# Reading a minibinder interface, substitution by substitution

The target is 2-amino-4-hydroxy-6-hydroxymethyldihydropteridine pyrophosphokinase.

Target sequence: MSITAYIGLGSNVGDKKGNCCKAYERLKLSGRCVKMSSFYCTEPVGYREQEPFINAVVQLETDLSPDVLLATCNSIEEELGRSREIRWGPRSIDLDILLYGEHVVESQELTIPHRSLPVRRFVLVPLSEIAPSVVHPVLKKTAAHLLHELKDTHGVTKCDS

Starting binder sequence: MNVFTERNFLKRLNKIRARYLRRLKEGGLSEQQLRHIEAFFRYYAMIKERWRKERAEWLRKNR

The two are predicted to dock like this:
Amino acid sequence: MSITAYIGLGSNVGDKKGNCCKAYERLKLSGRCVKMSSFYCTEPVGYREQEPFINAVVQLETDLSPDVLLATCNSIEEELGRSREIRWGPRSIDLDILLYGEHVVESQELTIPHRSLPVRRFVLVPLSEIAPSVVHPVLKKTAAHLLHELKDTHGVTKCDS
Amino acid sequence: MNVFTERNFLKRLNKIRARYLRRLKEGGLSEQQLRHIEAFFRYYAMIKERWRKERAEWLRKNR
Repeated sequence: MSITAYIGLGSNVGDKKGNCCKAYERLKLSGRCVKMSSFYCTEPVGYREQEPFINAVVQLETDLSPDVLLATCNSIEEELGRSREIRWGPRSIDLDILLYGEHVVESQELTIPHRSLPVRRFVLVPLSEIAPSVVHPVLKKTAAHLLHELKDTHGVTKCDS
Repeated sequence: MNVFTERNFLKRLNKIRARYLRRLKEGGLSEQQLRHIEAFFRYYAMIKERWRKERAEWLRKNR
């Protein structure tokens, strides 16, 4: 049986929506992309002034294991232009495995459910758009429930186009 | 297209491939585990073919 995974996308440099769209197209090689959320313009988290992020979430049906998905996500990040030679350089795209069915994975390289899922608006808003009833397998709460109780105040709005 | 990015991806996949081949030799895998391994080998073959095509194009441009 295929597993439903949710992949978070984020970009804050260059053609932000284009980077997300390219990542979405590459993810199709790893399964069937059922849908992608709207794009959201999100306030950066942290002390430094940064460009706003574009965030989205992809629903992916896959037969691939979590470690192969992680390798795939890392490959897409490299393909779309992040240079490791520039230690503090801008990131073109981030891909995060948010959920992999109801599985809980804890290793040095991979944590599923993703640690940001229950505590960040830029994750929960797009996730709740496409999968409001999906359950966090540890917290036993839906995405919609987690969003309702969330204390994160960073701005998240749908992008115009 | 970046032939070097695809080569790096194959290097990561080769480590997973070696682990899966060892698990197949050891036996005792569930139906779900076998399905994951089958899906991986199909995916691996597709990525390897992408790399071969990109390498061929890179060599043509850099002759």

All structures here are generated by a model, and their effects on binding are predicted, not measured.

## Round 1: Y to I at position 43

The template, meaning the best design so far, is initially the starting binder. Its Y43, on helix 2, rests against target L29, S30, L64 and V68 and hydrogen-bonds to T72. Does isoleucine improve, impair or maintain binding?

Prediction: It likely impairs binding severely.

The variant cannot be placed reliably on the target. A short, branched side chain probably cannot fill the space the ring occupies.

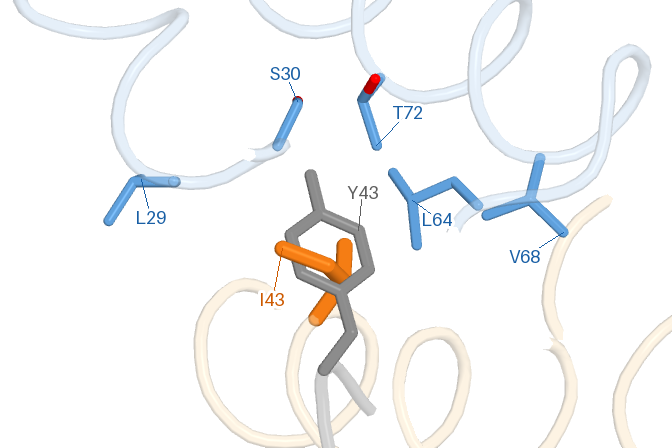
Y to I at position 43, with the old side chain gray, the new one orange, and target L29, S30, L64, V68 and T72 blue. Throughout, dashed lines are the polar contacts of just the one model drawn; the description keeps to bonds found in a majority of the models.

## Round 2: H to W at position 36

Binder H36, on helix 2, only grazes target D63, S65 and Y100. Can you tell whether tryptophan damages the interface?

Prediction: No, it likely benefits binding.

W36 lies against target S65, P66, Y100 and H103 and hydrogen-bonds to Y100. The larger ring appears to cover surface that histidine hardly reaches, outweighing binder Y43's lost contacts with target L29 and S30. This variant becomes the template.

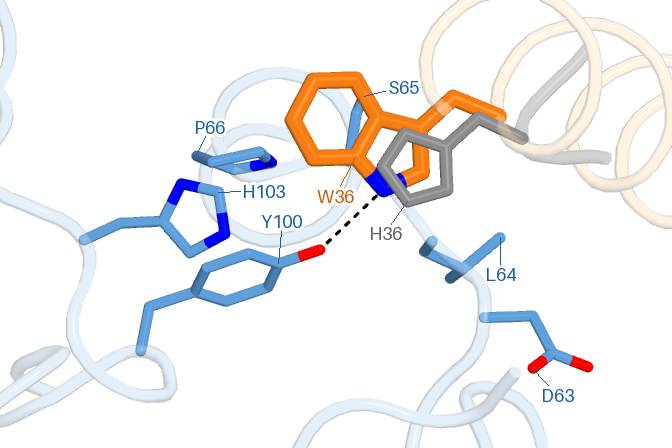
H to W at position 36, beside target S65, P66, Y100 and H103.

## Round 3: F to V at position 9

On helix 1, binder F9 covers target A71, T72 and S75. Does valine leave binding better or worse than the template's?

Prediction: Worse.

V9 reaches only target S75, suggesting that it is too small for this patch. Binder M1 and R12 gain contacts, but W36 and Y43 lose some of theirs. F9 stays.

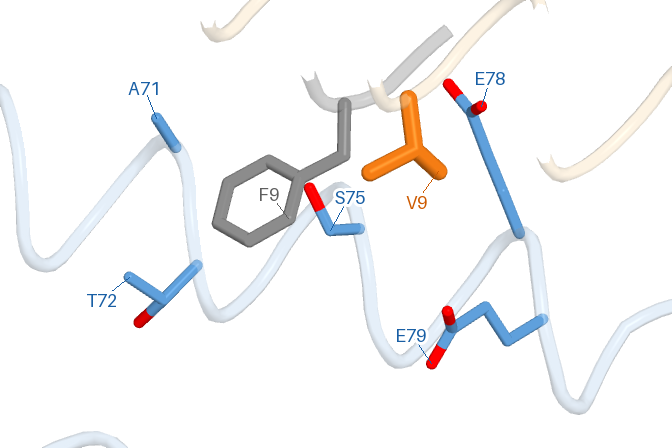
F to V at position 9, beside target A71, T72 and S75.

## Round 4: I to R at position 16

Binder I16, on helix 1, sits against target V68. Would you expect arginine to loosen the binder's hold?

Prediction: Yes, the modelled hold loosens greatly.

R16 still touches target V68 and adds a salt bridge to D67, but binder Y20 loses its hydrogen bond to target S65. Fitting a long, charged side chain into a hydrophobic contact may cost more than the salt bridge returns.

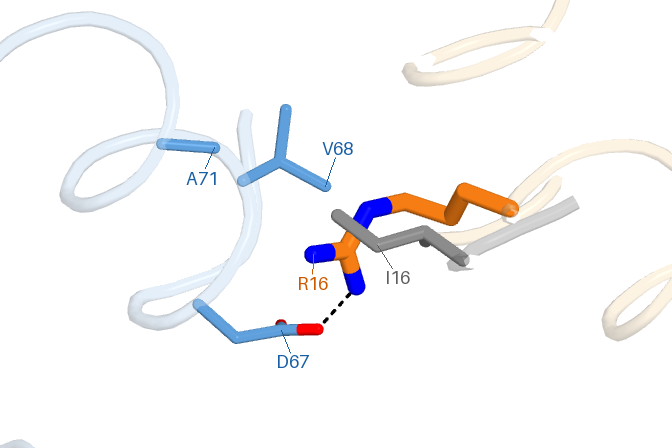
I to R at position 16, beside target D67, V68 and A71.

## Round 5: T to H at position 5

Binder T5, early in helix 1, touches target E78 and E79. Histidine here would impair recognition of the target: true?

Prediction: Not true; recognition is expected to stay about steady.

H5 keeps only the contact with target E79, so the one with E78 seems to matter little. The template retains T5.

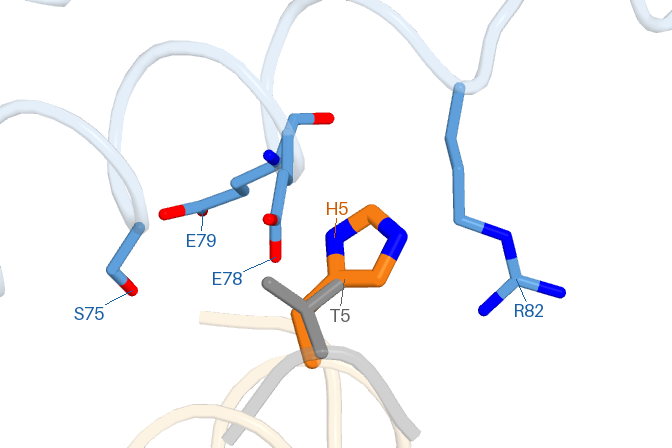
T to H at position 5, beside target S75, E78, E79 and R82.

## Round 6: Positions 5, 12 and 40

This round combines T to N at position 5, R to N at position 12 and F to M at position 40. Binder T5 touches target E78 and E79, R12 forms a salt bridge with target E78, and F40, on helix 2, meets target V68. Is binding improved, impaired or maintained?

Prediction: Likely impaired.

The binder settles in a different pose, with N5 at target T153, N12 at target L150 and K151, and M40 at target R115. Losing a charge pair and a ring together may make the original site less attractive.

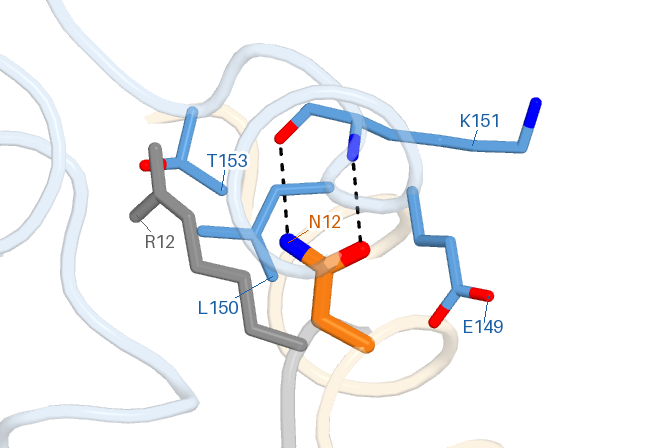
R to N at position 12, with the old binder laid onto the new pose near target L150, K151 and T153.

## Round 7: Positions 8, 9 and 36

Take N to R at position 8, F to L at position 9 and W to I at position 36. Binder N8 skims target E78, F9 covers target A71, T72 and S75, and W36 engages target S65, P66, Y100 and H103. Do these substitutions damage the interface?

Prediction: Yes, binding likely suffers badly.

R8 pairs with target E78 but approaches the target's positive R82. L9 misses target T72, and I36 merely brushes target S65. Losing the tryptophan ring is a plausible cause, though it is not tested alone here.

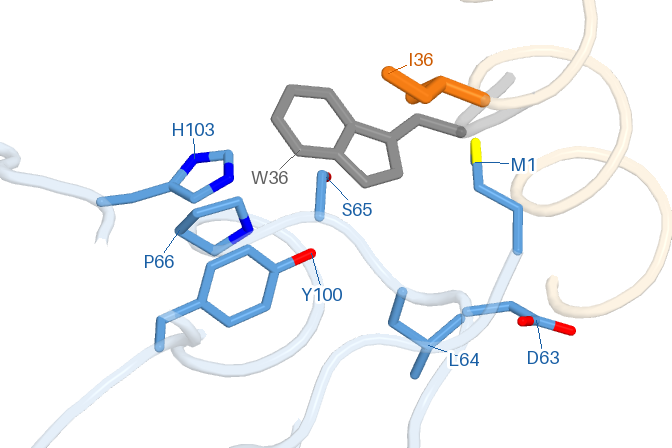
W to I at position 36, beside target S65, P66, Y100 and H103.

## Round 8: Positions 20, 40 and 43

Consider Y to M at position 20, F to Y at position 40 and Y to H at position 43. Binder Y20, on helix 1, hydrogen-bonds to target S65 and D67. Binder F40 and Y43 share target V68, with Y43 also reaching target L64 and T72. Is binding better or worse?

Prediction: Far worse.

Y40 keeps target V68, but M20 makes neither hydrogen bond and H43 retains only target L64. The combined loss of polar bonds and packing probably explains the drop.

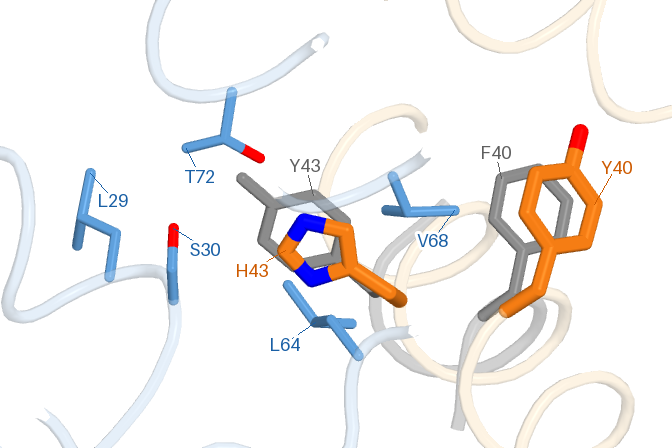
Y to H at position 43 and F to Y at position 40, beside target L64, V68 and T72.

## Round 9: R to M at position 23

Binder R23, on helix 1, has no lasting contact with the target. Would you expect methionine to loosen the hold?

Prediction: No, the computed hold is essentially unchanged.

M23 finds no partner either, which likely explains why the charge is dispensable. The template keeps R23.

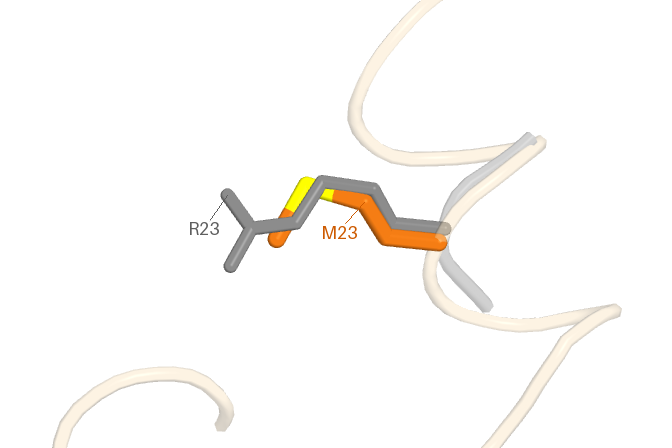
R to M at position 23, with no target residue near enough to draw.

## Round 10: Positions 9, 12 and 43

The substitutions are F to Q at position 9, R to L at position 12 and Y to W at position 43. Binder F9 covers target A71, T72 and S75, R12 pairs with target E78, and Y43 meets target L64, V68 and T72. Recognition would be impaired: true?

Prediction: True, predicted recognition falls sharply.

Q9 keeps only target S75, and L12 trades the salt bridge for contact with target A71. W43 keeps its neighbours without the hydrogen bond, while binder I16 leaves target V68. Helix 1 seems less well seated.

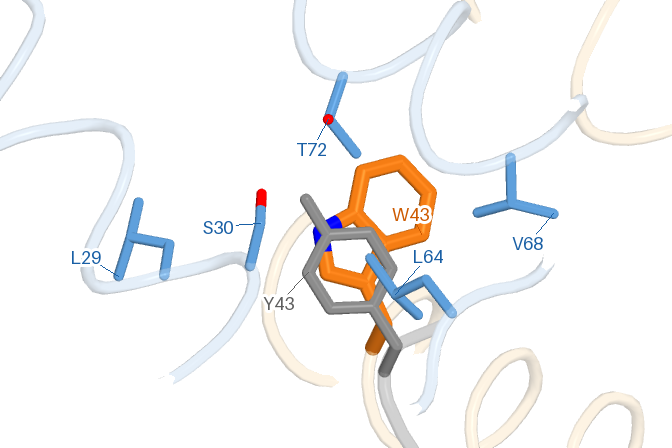
Y to W at position 43, beside target L64, V68 and T72.

## Round 11: Positions 19, 35 and 39

Try R to E at position 19, R to L at position 35 and A to M at position 39. Binder R19 forms a salt bridge with target D67; on helix 2, R35 grazes target M1 and A39 rests on target D63. Is binding improved, impaired or maintained?

Prediction: Likely impaired, and heavily.

No dependable complex emerges, so contacts cannot settle the cause. E19 may repel target D67, and M39 may crowd a space suited to alanine.

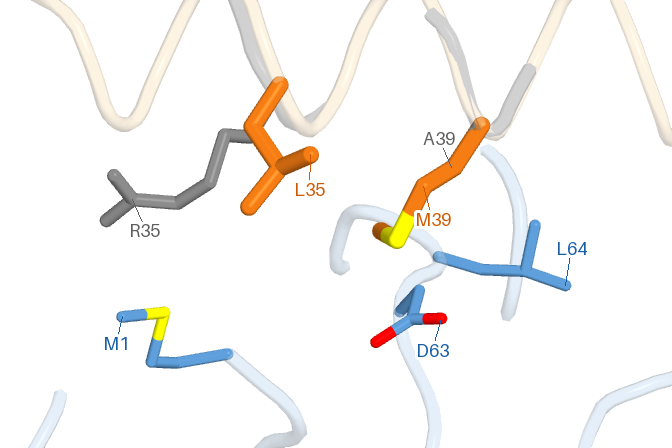
A to M at position 39 and R to L at position 35, overlaid on the earlier pose near target M1, D63 and L64.

## Round 12: Positions 16, 40 and 50

This variant carries I to D at position 16, F to L at position 40 and R to M at position 50. Binder I16 and F40 both touch target V68, while R50, on helix 2, lies on target L29 near the target's positive R26. Is the interface damaged?

Prediction: Yes, binding likely suffers greatly.

The model finds no convincing placement. One suspect is D16, which would put a negative charge against the target's hydrophobic V68 and close to its acidic D67.

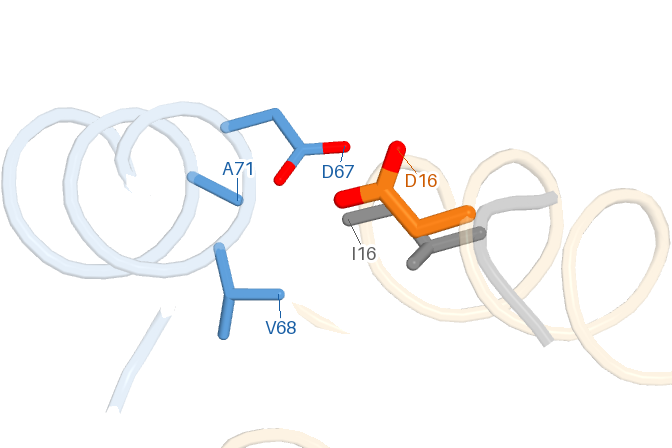
I to D at position 16, overlaid on the earlier pose near target D67, V68 and A71.

## Round 13: Positions 2, 6 and 9

Take N to S at position 2, E to L at position 6 and F to L at position 9. Binder N2, in the opening loop, skims target E79, E6 has no stable partner, and F9 covers target A71, T72 and S75. Is binding better or worse?

Prediction: Better.

S2 and L6 add no contacts and L9 loses target T72, so their own contacts do not explain the gain. Binder M1 now reaches target L29 and I76, and Y43 regains target L29. Removing a negative charge from the region of target E79 may also help. All three substitutions enter the template.

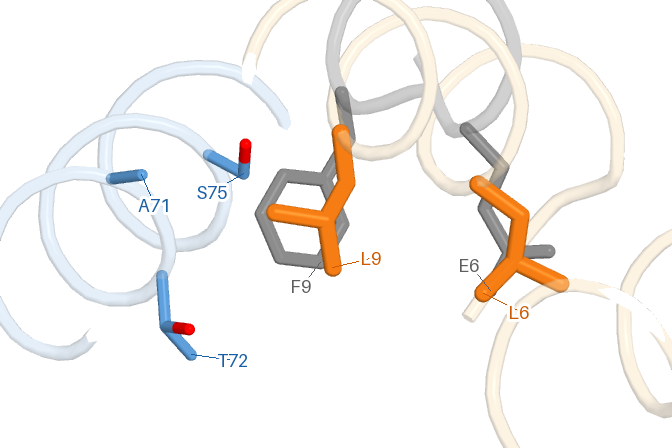
F to L at position 9 and E to L at position 6, with target A71, T72 and S75.

## Round 14: Positions 40, 43 and 50

Consider F to H at position 40, Y to F at position 43 and R to M at position 50. Binder F40 touches target V68, Y43 meets target L29, L64, V68 and T72, and R50 touches target L29. Would you expect a looser hold?

Prediction: No, the modelled hold is about the same.

H40 and M50 keep their predecessors' contacts. F43 lies against target L64, V68 and T72 without a hydrogen bond, suggesting that the ring matters more than the hydroxyl. The template is unchanged.

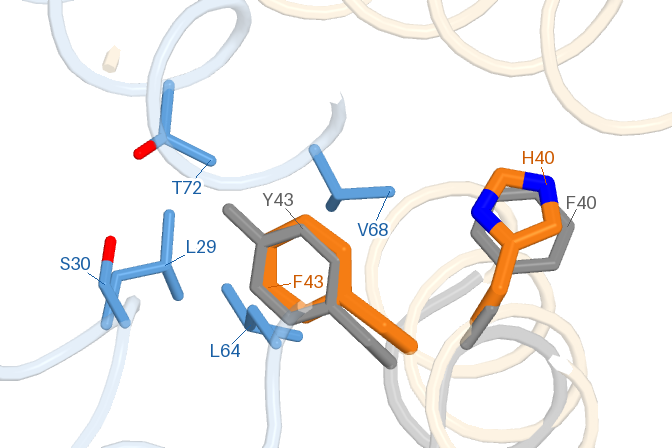
Y to F at position 43 and F to H at position 40, beside target L64, V68 and T72.

## Round 15: Positions 5, 19 and 43

Try T to K at position 5, R to P at position 19 and Y to E at position 43. Binder T5 now touches target S75 and E79, R19 pairs with target D67, and Y43 meets target L29, L64, V68 and T72. Recognition would be impaired: true?

Prediction: True, a large loss is expected.

No trustworthy bound structure results. Proline may distort helix 1 as well as remove the salt bridge, and glutamate would face a largely hydrophobic patch.

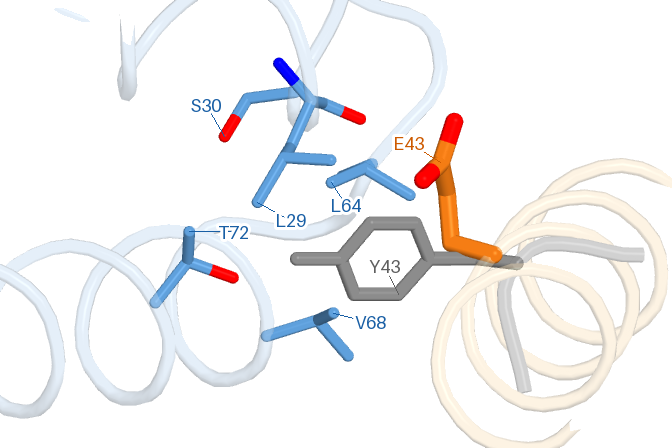
Y to E at position 43, overlaid on the earlier pose near target L29, L64, V68 and T72.

## Round 16: Positions 13, 20 and 39

This round combines L to D at position 13, Y to G at position 20 and A to L at position 39. Binder L13, on helix 1, brushes target V68 and A71, Y20 hydrogen-bonds to target S65, and A39 rests on target D63. Is binding improved, impaired or maintained?

Prediction: Likely impaired, by a wide margin.

The binder's placement becomes uncertain. Aspartate near nonpolar surface, a flexible glycine within a helix and extra bulk at position 39 could each contribute.

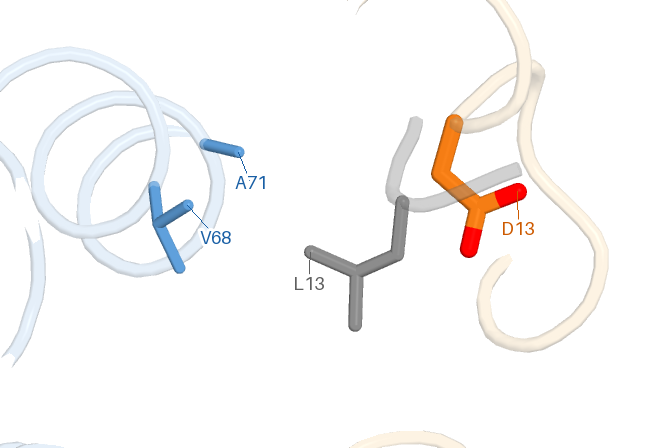
L to D at position 13, overlaid on the earlier pose near target V68 and A71.

## Round 17: R to Q at position 23

Binder R23 still lacks a consistent target partner. Can you tell whether glutamine damages the interface?

Prediction: No, binding likely holds.

Like methionine before it, Q23 makes no lasting contact, as expected of a position outside the interface. R23 stays.

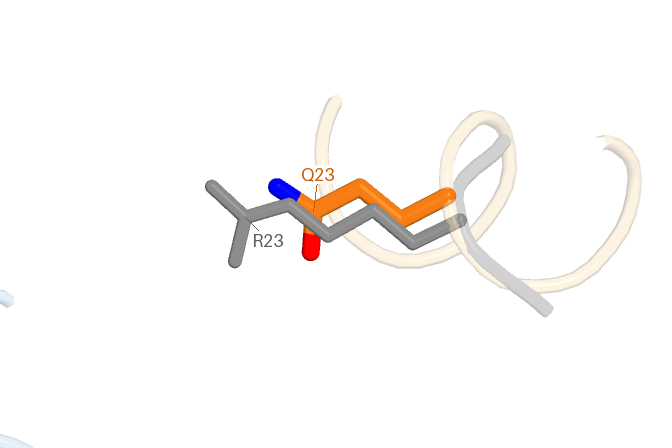
R to Q at position 23, with no target residue near enough to draw.

## Round 18: Positions 13, 32 and 35

The substitutions are L to K at position 13, Q to D at position 32 and R to E at position 35. Binder L13 brushes target V68 and A71, Q32 on helix 2 has no regular partner, and R35 grazes target M1. Is binding better or worse?

Prediction: Far worse.

The complex cannot be modelled reliably, and such light contacts do not explain why. Position 13 may tolerate charge poorly, which would fit round 16, but neither round isolates it.

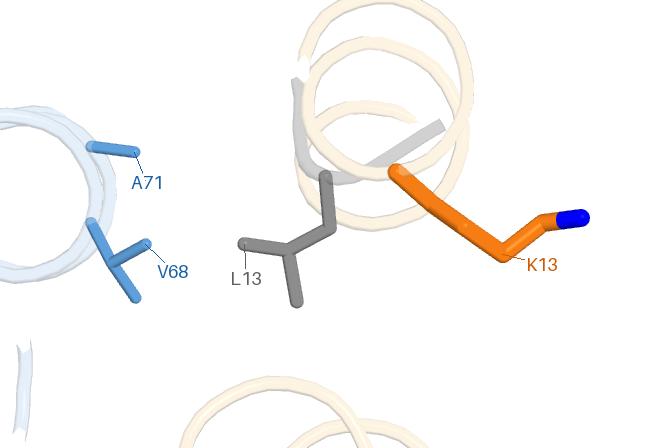
L to K at position 13, overlaid on the earlier pose near target V68 and A71.

## Round 19: Positions 9, 46 and 50

Take L to F at position 9, M to Q at position 46 and R to M at position 50. Binder L9 touches target A71 and S75; on helix 2, M46 skims target L29 and R50 lies against it. Would you expect a looser hold?

Prediction: No, the computed hold tightens.

F9 recovers target T72, and binder Y20 gains contact with target V68. Q46 and M50 meet target L29 much as before. The ring's wider reach may help, although no substitution can be credited alone. All three are kept.

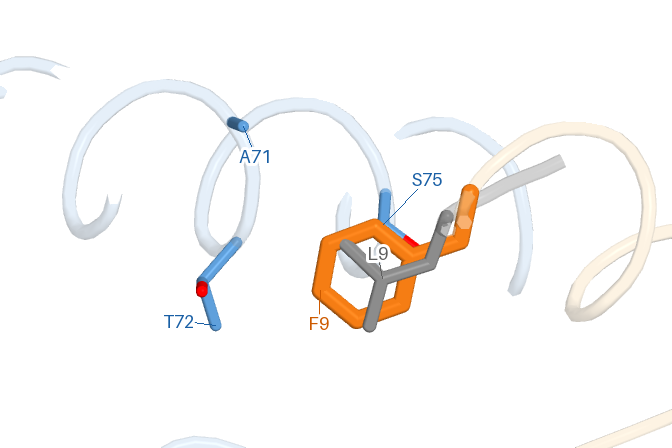
L to F at position 9, beside target A71, T72 and S75.

## The resulting design

The round 19 variant is the best overall, with predicted binding far better than the start's. It carries S2, L6, W36, Q46 and M50, with the original F9 restored.

Final binder sequence: MSVFTLRNFLKRLNKIRARYLRRLKEGGLSEQQLRWIEAFFRYYAQIKEMWRKERAEWLRKNR

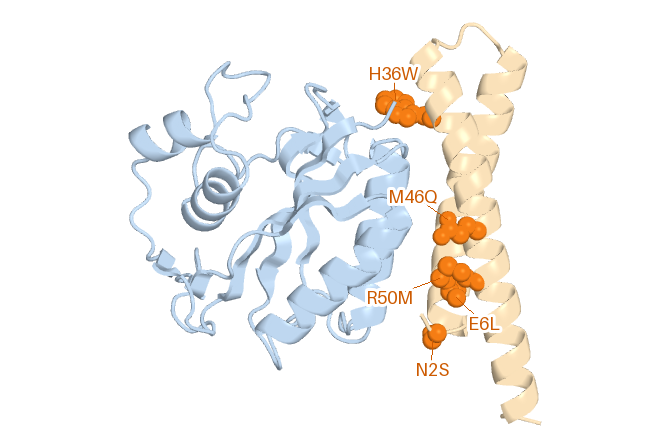
The final complex, with the target pale blue, the binder pale orange and side chains that differ from the start as orange spheres.

## What this target wants

The predictions favor aromatic rings at three binder positions, each supported by a single substitution. W36 spans target S65, P66, Y100 and H103. Y43 meets target L29, L64, V68 and T72, and phenylalanine appears tolerable there. F9 covers target A71, T72 and S75, where leucine can serve but valine falls short.

They also favor hydrophobic I16 against target V68, which binder F40 touches too. Around this core, binder R19 pairs with target D67, Y20 hydrogen-bonds to target S65 and D67, small A39 fits against target D63, and M50 rests on target L29. Apart from I16, these are tested only in combinations, so their requirements are less certain.

Binder position 23, and to some extent position 5, accept change. The predictions discourage shrinking the three main rings to short, branched side chains, placing charge at position 16 even for a salt bridge, and, more tentatively, charge at positions 13 and 43 or glutamate or proline at position 19.